Changes to a nanobody designed against a Rothia Aha1-like domain

The target is the Activator of Hsp90 ATPase homologue 1/2-like C-terminal domain-containing protein from Rothia.

Target sequence: MSVTKVPDEELLVFDHEIAADPKRVFTAYLDPSQLHRWYGPAGWRAQTDDLVVESVVGGIQRVRMVNDFDPGATCVLQSRFLAIEPYHELEYAEQLPNHLGEPSDILVYSRFRFHPETVITPEGVGEGTRITVEIGPMPPNVHEEIRTSWRSTFARLDALLTEHDDPEQEDASPEQTDDGPGQASDPR

Starting nanobody, numbered sequentially along the chain: QVQLQESGGGLVQAGGSLRLSCAASGSRFIYMDAGWYRQAPGKEREFVAGIDADGYTEYADSVKGRFTISRDNAKNTVYLQMNSLKPEDTAVYYCAVNFFSMYFTSLDDENKYDYWGQGTQVTVSS

Predicted starting complex, target first:
């Protein structure tokens, strides 16, 4: 119920549409082998060391991030699951990183809801998802920056899930495409 | 939008103390980094002290040990306690804030701050 206690003017709300069914999208959040490949904004990469996804209410999601241009610039994105409704909803309490890039006691709350949606692709009519995102509390003046950061994160999710949809990936070394990890909301 | 109101400036004798306050309104201060800057006539504005949303602080070398920055999140206020004041501390003091960044930037980077107060005059007499 944490996002529902956030005043409307301090709650960032937006949607993202993706050409993958809700089960695939939801699984990409909870499967560590997928999460590190899309989680994080442009300019940052998730690492596989110290990667934790304890997908139960009260469990921890922990992803260590490294800057693409400065390997000494790192931070840890850590959240606690507040709600898990399979294929429909995930809710988090996110710990903002401190000046050392470590989880702090300052919390921001987020909720992701996954709505089935019909999409049209080059291959025809298929099942997709509209992701509704709610994040707060944060002041209105930063909403656009945070939305943009999440859209760059979701662009990586889009790429991951379209790569997954064929029976056969491109064989050989190109499968080691750079994994652009997701981002915790930037709730300043 | 965030609005800042400084107070606590004035005239004080060398060796004295003042406490500046900066009250923020219009947004949740607990998510903000805050800083104090000062500008003397004919000089560039310079960093004095900063405090991030998590309570981490930085100070200019010229004020270390004499000034203390602090915050009261319940009052949406940042403070600058100035002790052992010198005539060289005479300046207009400005409060500045911005939303806490997920990725750390130095508190003395003037360009990080989105909102600035109008300033309060501090004059230290000999």
């Amino acid at each position: 119920m944490s996002v529902t206690k956030v005043p409307d003017e301090e709650l960032l709300v937006f949607d993202h549409e993706i050409a993958a069914d809700p089960k695939r999208v939801f699984t990409a959040y909870l499967d560590p082998s997928q999460l590190h490949r899309w989680y994080g904004p442009a300019g940052w990469r998730a690492q596989t060391d110290d990667l934790v996804v304890e997908s139960v209410v009260g469990g921890i999601q922990r992803v260590r991030m490294v800057n693409d241009f400065d390997p000494g610039a790192t931070c840890v994105l850590q959240s606690r699951f507040l709600a898990i409704e399979p294929y429909h909803e995930l809710e988090y309490a996110e710990q903002l990183p401190n000046h050392l890039g470590e989880p702090s006691d300052i919390l921001v709350y987020s909720r992701f809801r996954f709505h089935p949606e019909t999409v049209i692709t080059p291959e025809g009519v298929g099942e997709g998802t509209r992701i509704t995102v709610e994040i707060g509390p944060m002041p209105p003046n930063v909403h656009e920056e945070i939305r943009t950061s999440w859209r760059s994160t979701f662009a990586r999710l889009d790429a991951l899930l379209t790569e997954h949809d064929d029976p056969e990936q491109e064989d050989a070394s190109p499968e080691q495409t750079d994994d652009g990890p997701g981002q915790a909301s930037d709730p300043r | 939008q965030v609005q800042l109101q400084e107070s606590g400036g004035g005239l004080v004798q060398a060796g004295g103390s003042l406490r500046l306050s900066c009250a923020a309104s219009g947004s949740r201060f607990i998510y903000m980094d805050a800083g104090w800057y000062r500008q003397a006539p004919g000089k560039e504005r310079e960093f004095v002290a900063g405090i991030d949303a998590d309570g981490y602080t930085e100070y200019a070398d010229s004020v270390k040990g004499r000034f203390t920055i602090s915050r009261d999140n319940a009052k949406n206020t940042v403070y600058l306690q100035m002790n052992s004041l010198k005539p060289e501390d005479t300046a207009v003091y400005y409060c500045a804030v911005n939303f806490f960044s997920m990725y750390f930037t130095s508190l003395d980077d003037e360009n990080k701050y989105d909102y600035w107060g109008q300033g309060t005059q501090v004059t230290v007499s000999s």

Every structure and outcome here is a computed prediction, and none rests on measurement.

1. The first variant makes two changes in CDR1, R28I and I30T. The binder's Arg28 forms a salt bridge with target Glu10 and lies against Pro137, while its Ile30 grazes target Ile106. The pair seems to enhance predicted affinity and becomes the current lead. Ile28 rests on target Glu10 and Pro139, and Thr30 stays marginal. The binder's Ser27 gains a hydrogen bond to Glu10, which may help make up for the lost salt bridge.

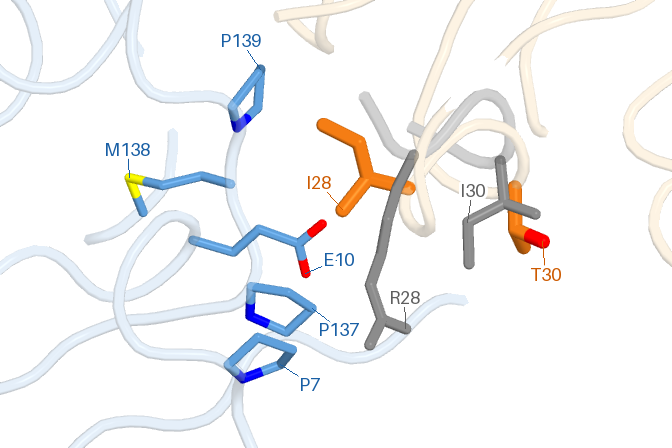
R28I and I30T near target Glu10, Pro137 and Pro139, with old side chains in gray, new ones in orange and target residues in blue. Throughout, dashed lines are the polar contacts of just the one model drawn; the discussion ignores those that don't recur across predictions.

2. T30S shortens that marginal side chain, and F104P replaces a CDR3 ring that leans on target His99. Benchmarked against the current lead, the variant ranks higher for predicted binding, and both changes are kept. Ser30 still only brushes target Ile106, but Pro104 settles on target Ala73, Thr74 and Leu100, and the binder's Asp52 now hydrogen-bonds to His99. Proline may stiffen the loop while freeing the histidine for a polar partner, though its contribution is not isolated.

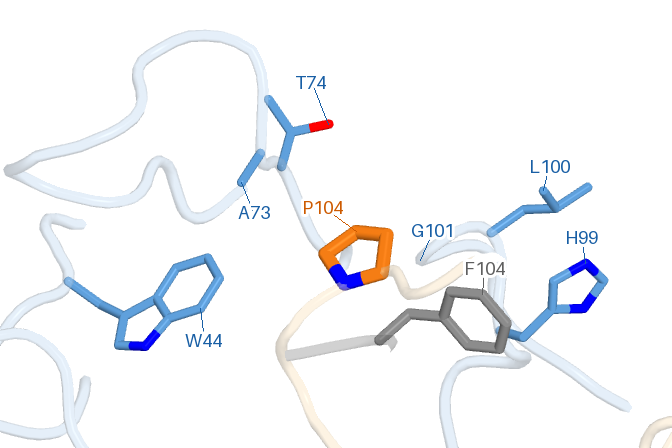
F104P with target Ala73, Thr74, His99 and Leu100.

3. D52H alters the CDR2 aspartate that touches and hydrogen-bonds to target His99. For this change the computed binding verdict is neutral, so Asp52 stays. His52 lies against target Asn98 and His99 without the hydrogen bond, while the binder's Asp54 picks up bonds to the His99 side chain and backbone. One aspartate apparently covers for the other.

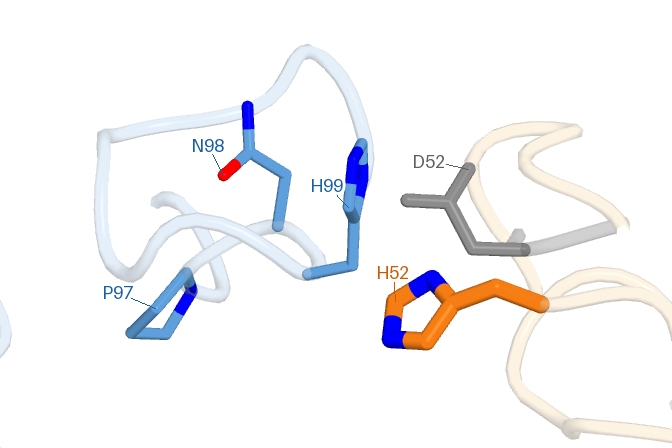
D52H beside target Pro97, Asn98 and His99.

4. S27N lengthens the CDR1 residue bonded to target Glu10, and S106L replaces a CDR3 serine in faint contact with target His99. According to the model, the pair likely diminishes binding, and it is dropped. Asn27 scarcely reaches Glu10, and Leu106 finds no lasting partner. The variant gives up a hydrogen bond and adds a hydrophobic group with nowhere to go on the target, either of which could explain the decline.

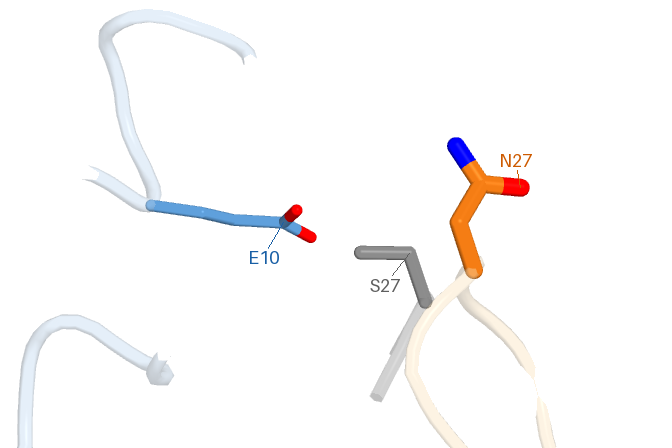
S27N next to target Glu10.

5. Y31S and D54K come next. In CDR1, Tyr31 contacts target Leu96, Ile106, Val108 and Pro137 and hydrogen-bonds to the backbone of target Leu107. In CDR2, Asp54 touches target Ser104 and sits near the like charge of Asp105. The changes seem to diminish predicted affinity sharply and are discarded. The model cannot place this variant reliably. Stripping a large ring from a hydrophobic surface plausibly outweighs any relief of charge repulsion, but the lysine could also contribute.

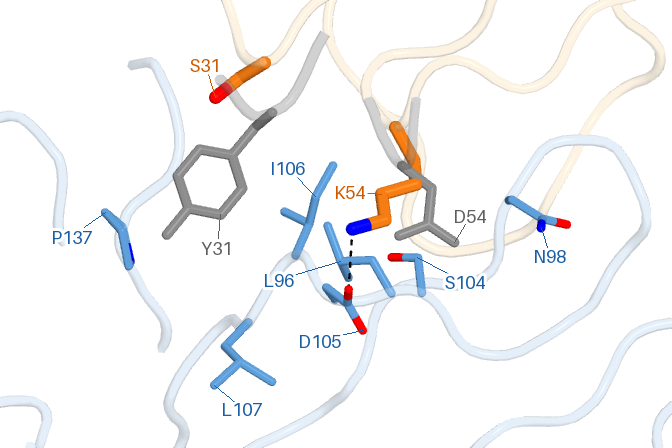
Y31S and D54K with target Leu96, Ser104, Asp105, Ile106 and Pro137.

6. Y31L puts an aliphatic side chain in place of the same tyrosine, and F99W enlarges a CDR3 ring resting on target Met138, Pro139 and Val142. This variant ranks below the current lead for predicted binding and is set aside. Trp99 keeps those partners and adds target Pro187, whereas Leu31 retains only target Ile106. The shrunken contact at position 31 is the likelier cause, suggesting that hydrophobicity alone cannot replace tyrosine's reach.

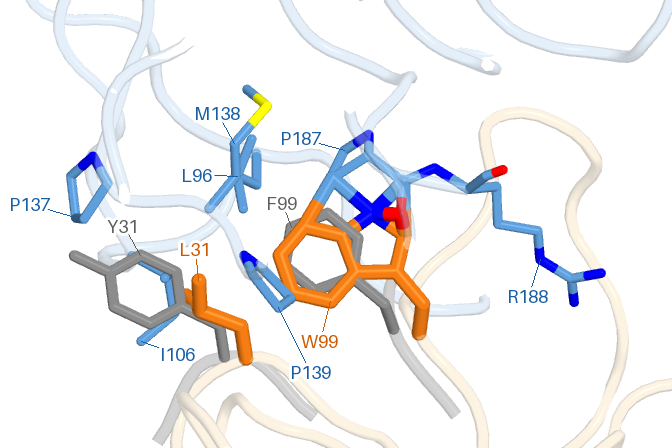
F99W and Y31L among target Leu96, Ile106, Met138, Pro139 and Pro187.

7. S30W introduces a large ring where serine skims target Ile106, and F99Y adds a hydroxyl to the ring on target Met138, Pro139 and Val142. The computed verdict on binding is favorable, and the variant becomes the current lead. Trp30 packs against Ile106, while Tyr99 contacts Pro139 and Val142 and both touches and hydrogen-bonds to target Asn141. These gains appear to outweigh the loss of the hydrogen bonds made by the binder's Ser27 and Tyr31.

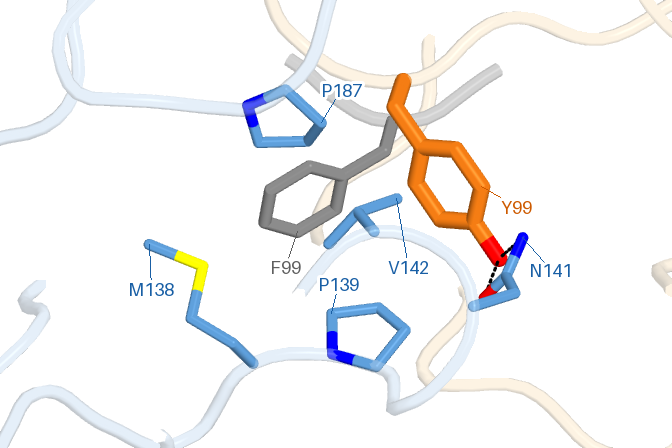
F99Y with target Met138, Pro139, Asn141 and Val142.

8. This variant combines I28S, Y56N, F100P and Y103K. On the target, Ile28 contacts Glu10 and the stretch from Pro137 to Pro139, Tyr56 leans on His99, and Phe100 touches Leu96, Asp186 and Pro187. Tyr103 lies against target Trp44, Asn67, Asp70 and Ala73, with a hydrogen bond to Asp70. The model indicates that the set likely enhances binding, and all four changes are carried forward. Ser28 hydrogen-bonds to Glu10, and Lys103 forms a salt bridge with Asp70 while still touching Trp44 and Ala73. Asn56 and Pro100 make only light contact, and the binder's Trp30 extends to Pro137. Better pairing with the target's acidic residues may help, but no single change can be credited.

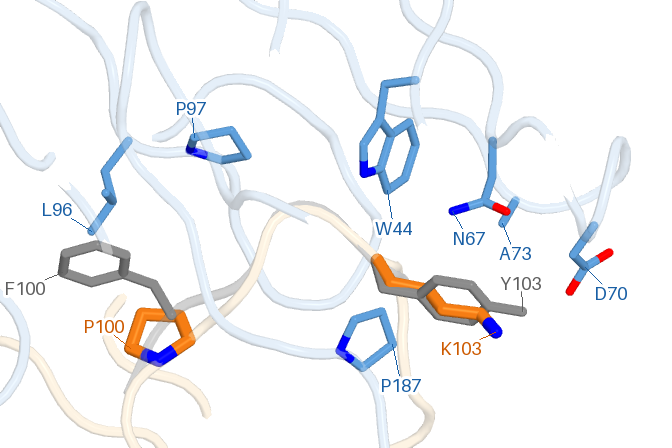
Y103K and F100P near target Trp44, Asp70, Ala73 and Leu96.

9. P100F and K103F place aromatic rings in CDR3, where Pro100 grazes target Leu96 and Ser185, and Lys103 contacts target Trp44 and Ala73 and pairs with Asp70. The changes seem to diminish predicted affinity and are not kept. The binder shifts, with Phe100 on target Leu96, Val108, Met138, Pro139, Val142 and Ile146, and Phe103 on target Pro41, Trp44, Met65, Cys75 and Leu77. Extensive as this packing is, it may not repay the lost salt bridge and the contacts surrendered by the binder's Trp30 and Tyr31.

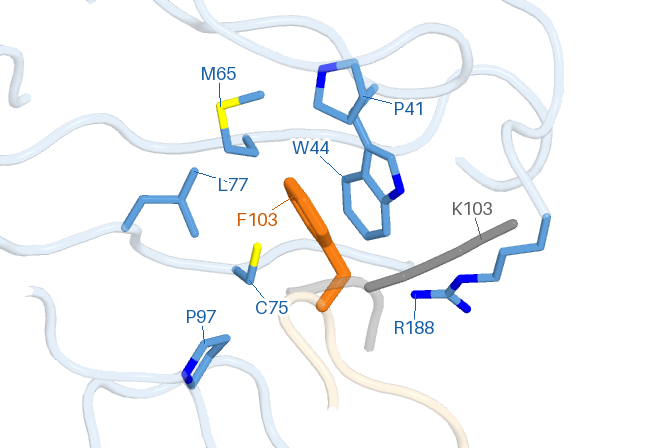
K103F with target Pro41, Trp44, Met65, Cys75 and Leu77, the old binder laid onto the new pose.

10. Y99F, P100F, P104G and D109S all fall in CDR3. Tyr99 contacts target Pro139, Asn141 and Val142 and bonds to Asn141, Pro100 brushes target Leu96 and Ser185, and Pro104 sits on target Ala73, Thr74 and Leu100. Asp109 has no consistent partner. Against the current lead, the variant ranks far lower for predicted binding and is discarded. No dependable pose emerges, so contacts cannot explain the result. Removing both prolines, one in favor of glycine, may leave the loop too flexible.

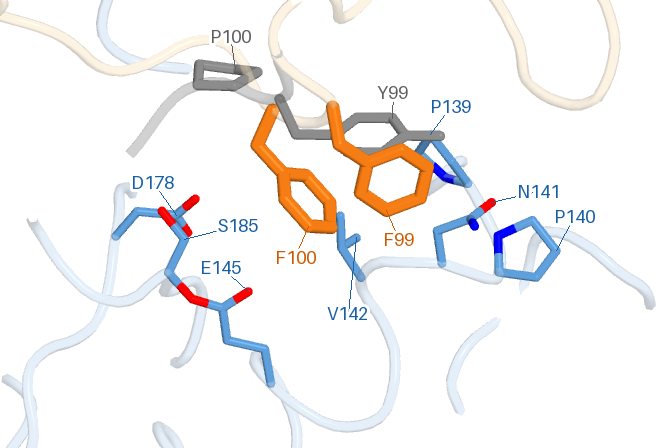
Y99F and P100F near target Pro139, Asn141, Val142 and Ser185, the variant laid onto the earlier design's pose.

11. W30T removes the ring lying on target Ile106 and Pro137, while K103F again replaces the lysine paired with target Asp70. The predicted binding verdict is strongly unfavorable, and the current lead stands. The binder adopts a different pose, in which Thr30 has no stable contact and Phe103 occupies the same hydrophobic patch around target Trp44 as in variant 9. Both variants with Phe103 move and decline, suggesting that this ring draws the binder out of position. Losing Trp30 may compound the effect.

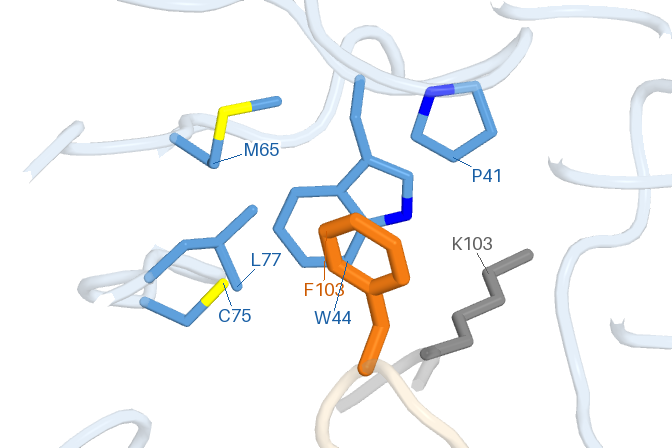
K103F against target Pro41, Trp44, Met65, Cys75 and Leu77, the old binder laid onto the new pose.

12. P100I alone replaces the proline that skims target Leu96 and Ser185. By the model's account, it likely enhances binding, and the variant becomes the current lead. Ile100 packs against target Leu96 and Pro97. A branched aliphatic side chain seems to suit this nonpolar spot, enough to offset lost hydrogen bonds from the binder's Glu58 to target His99 and from its Tyr99 to target Asn141.

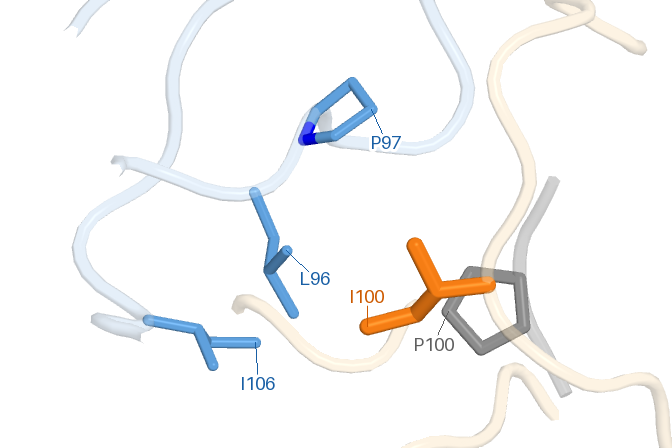
P100I with target Leu96, Pro97 and Ile106.

13. S101V changes a CDR3 serine that just reaches target Pro97, and P104L replaces the proline on target Ala73, Thr74 and Leu100. Together they seem to diminish predicted affinity greatly, and neither is retained. Val101 makes only glancing contacts, and Leu104 lies against target Trp44, Cys75, His99 and Arg188. The pose shifts, and the binder's Trp30 leaves target Pro137, Met138 and Pro139. A reshaped CDR3 may thus disturb the fit of CDR1.

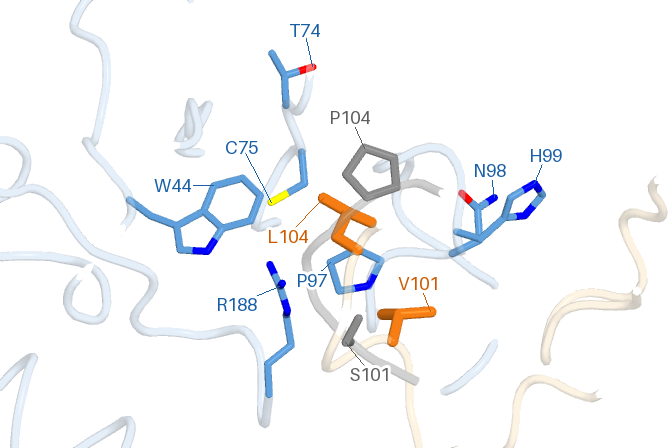
P104L and S101V among target Trp44, Cys75, Pro97, His99 and Arg188.

14. W30M and Y99Q exchange two rings for flexible side chains. Trp30 spans target Ile106, Pro137, Met138 and Pro139, and Tyr99 rests on target Asn141 and Val142. The variant ranks far below the current lead for predicted binding and is dropped. In a shifted pose, Met30 hardly contacts Ile106, Gln99 keeps only Val142, and the binder's Ile100 loses target Pro97. Broad, rigid rings probably cover this surface better, though the two effects cannot be separated.

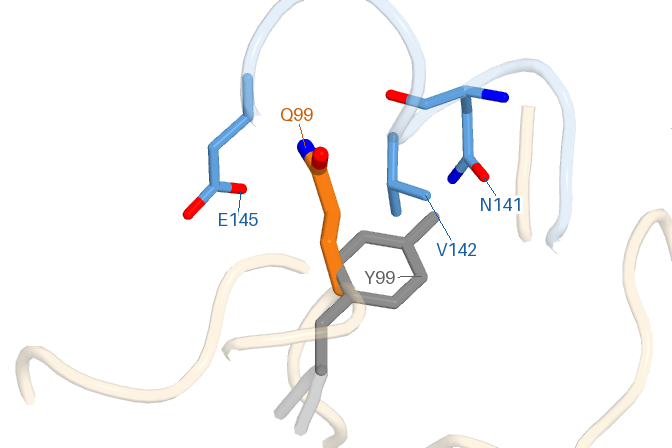
Y99Q beside target Asn141, Val142 and Glu145.

15. Y99F removes the hydroxyl from the ring on target Asn141 and Val142, and I100F enlarges the side chain on target Leu96 and Pro97. The computed binding verdict is unfavorable, so the current lead is unchanged. Phe99 contacts target Met138, Pro139 and Val142, while Phe100 keeps the isoleucine's partners and adds target Ala184. The binder shifts, however, and its Trp30 loses target Pro137 through Pro139. That displacement may cost more than the new contacts return.

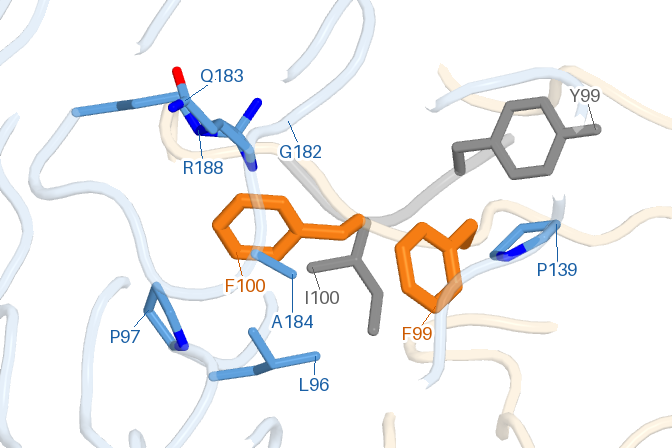
I100F and Y99F near target Leu96, Pro97, Pro139 and Ala184.

16. Y31L replaces the tyrosine, now lying on target Leu96, Met138, Pro139 and Val142, and S106N alters the serine that grazes target His99. The model suggests that the pair likely diminishes binding by a wide margin, and it is discarded. No reliable pose is found. Given how little Ser106 touches, the missing ring is the more plausible cause, in line with variants 5 and 6.

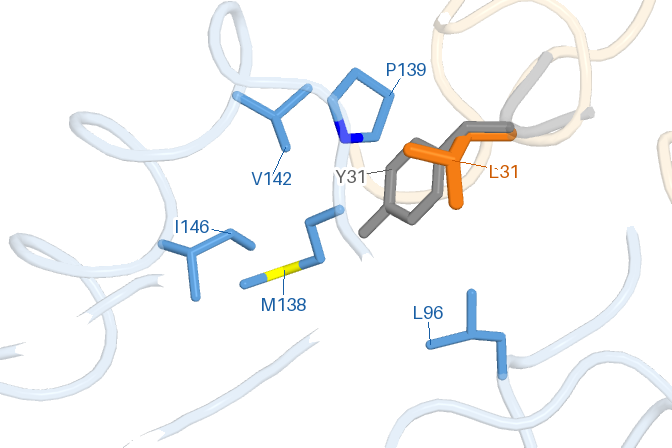
Y31L with target Leu96, Met138, Pro139 and Val142, the variant laid onto the earlier design's pose.

The best design overall is variant 12, which carries R28S, I30W, Y56N, F99Y, F100I, Y103K and F104P relative to the start. Its predicted binding is far better than that of the starting nanobody, and its interface is modelled with confidence.

Final sequence: QVQLQESGGGLVQAGGSLRLSCAASGSSFWYMDAGWYRQAPGKEREFVAGIDADGNTEYADSVKGRFTISRDNAKNTVYLQMNSLKPEDTAVYYCAVNYISMKPTSLDDENKYDYWGQGTQVTVSS

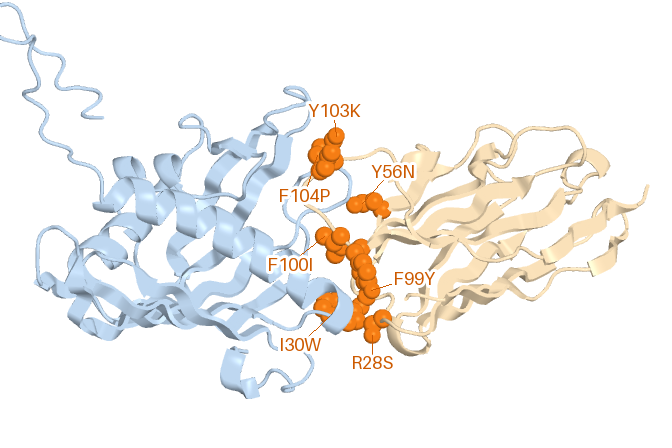
The final complex, with the target in pale blue, the binder in pale orange and side chains that differ from the start as orange spheres.

The predictions favor large aromatic side chains at binder positions 30, 31 and 99. Trp30 and Tyr31 cover the target's hydrophobic surface at Leu96, Ile106 and Pro137 through Pro139, and Tyr99 lies on target Asn141 and Val142. In CDR3, they favor isoleucine at 100 against target Leu96 and Pro97, and proline at 104 against target Ala73, Thr74 and Leu100. The binder's Met102, never varied, fills the patch formed by target Pro41, Trp44, Met65, Cys75 and Leu77. Lysine suits position 103, beside target Trp44 and Ala73, although its salt bridge is not evident in the final model. Target His99 takes hydrogen bonds from the binder's Asp52 and Thr105 backbone, with histidine tolerated at 52.

The predictions disfavor variants that shrink the rings at 30, 31 or 99, replace Pro104, put phenylalanine at 103 or return it to 100, though each of these was tried only alongside other changes. Added hydrophobic contact is not expected to help when it pulls the binder's Trp30 and Tyr31 away from their partners on the target.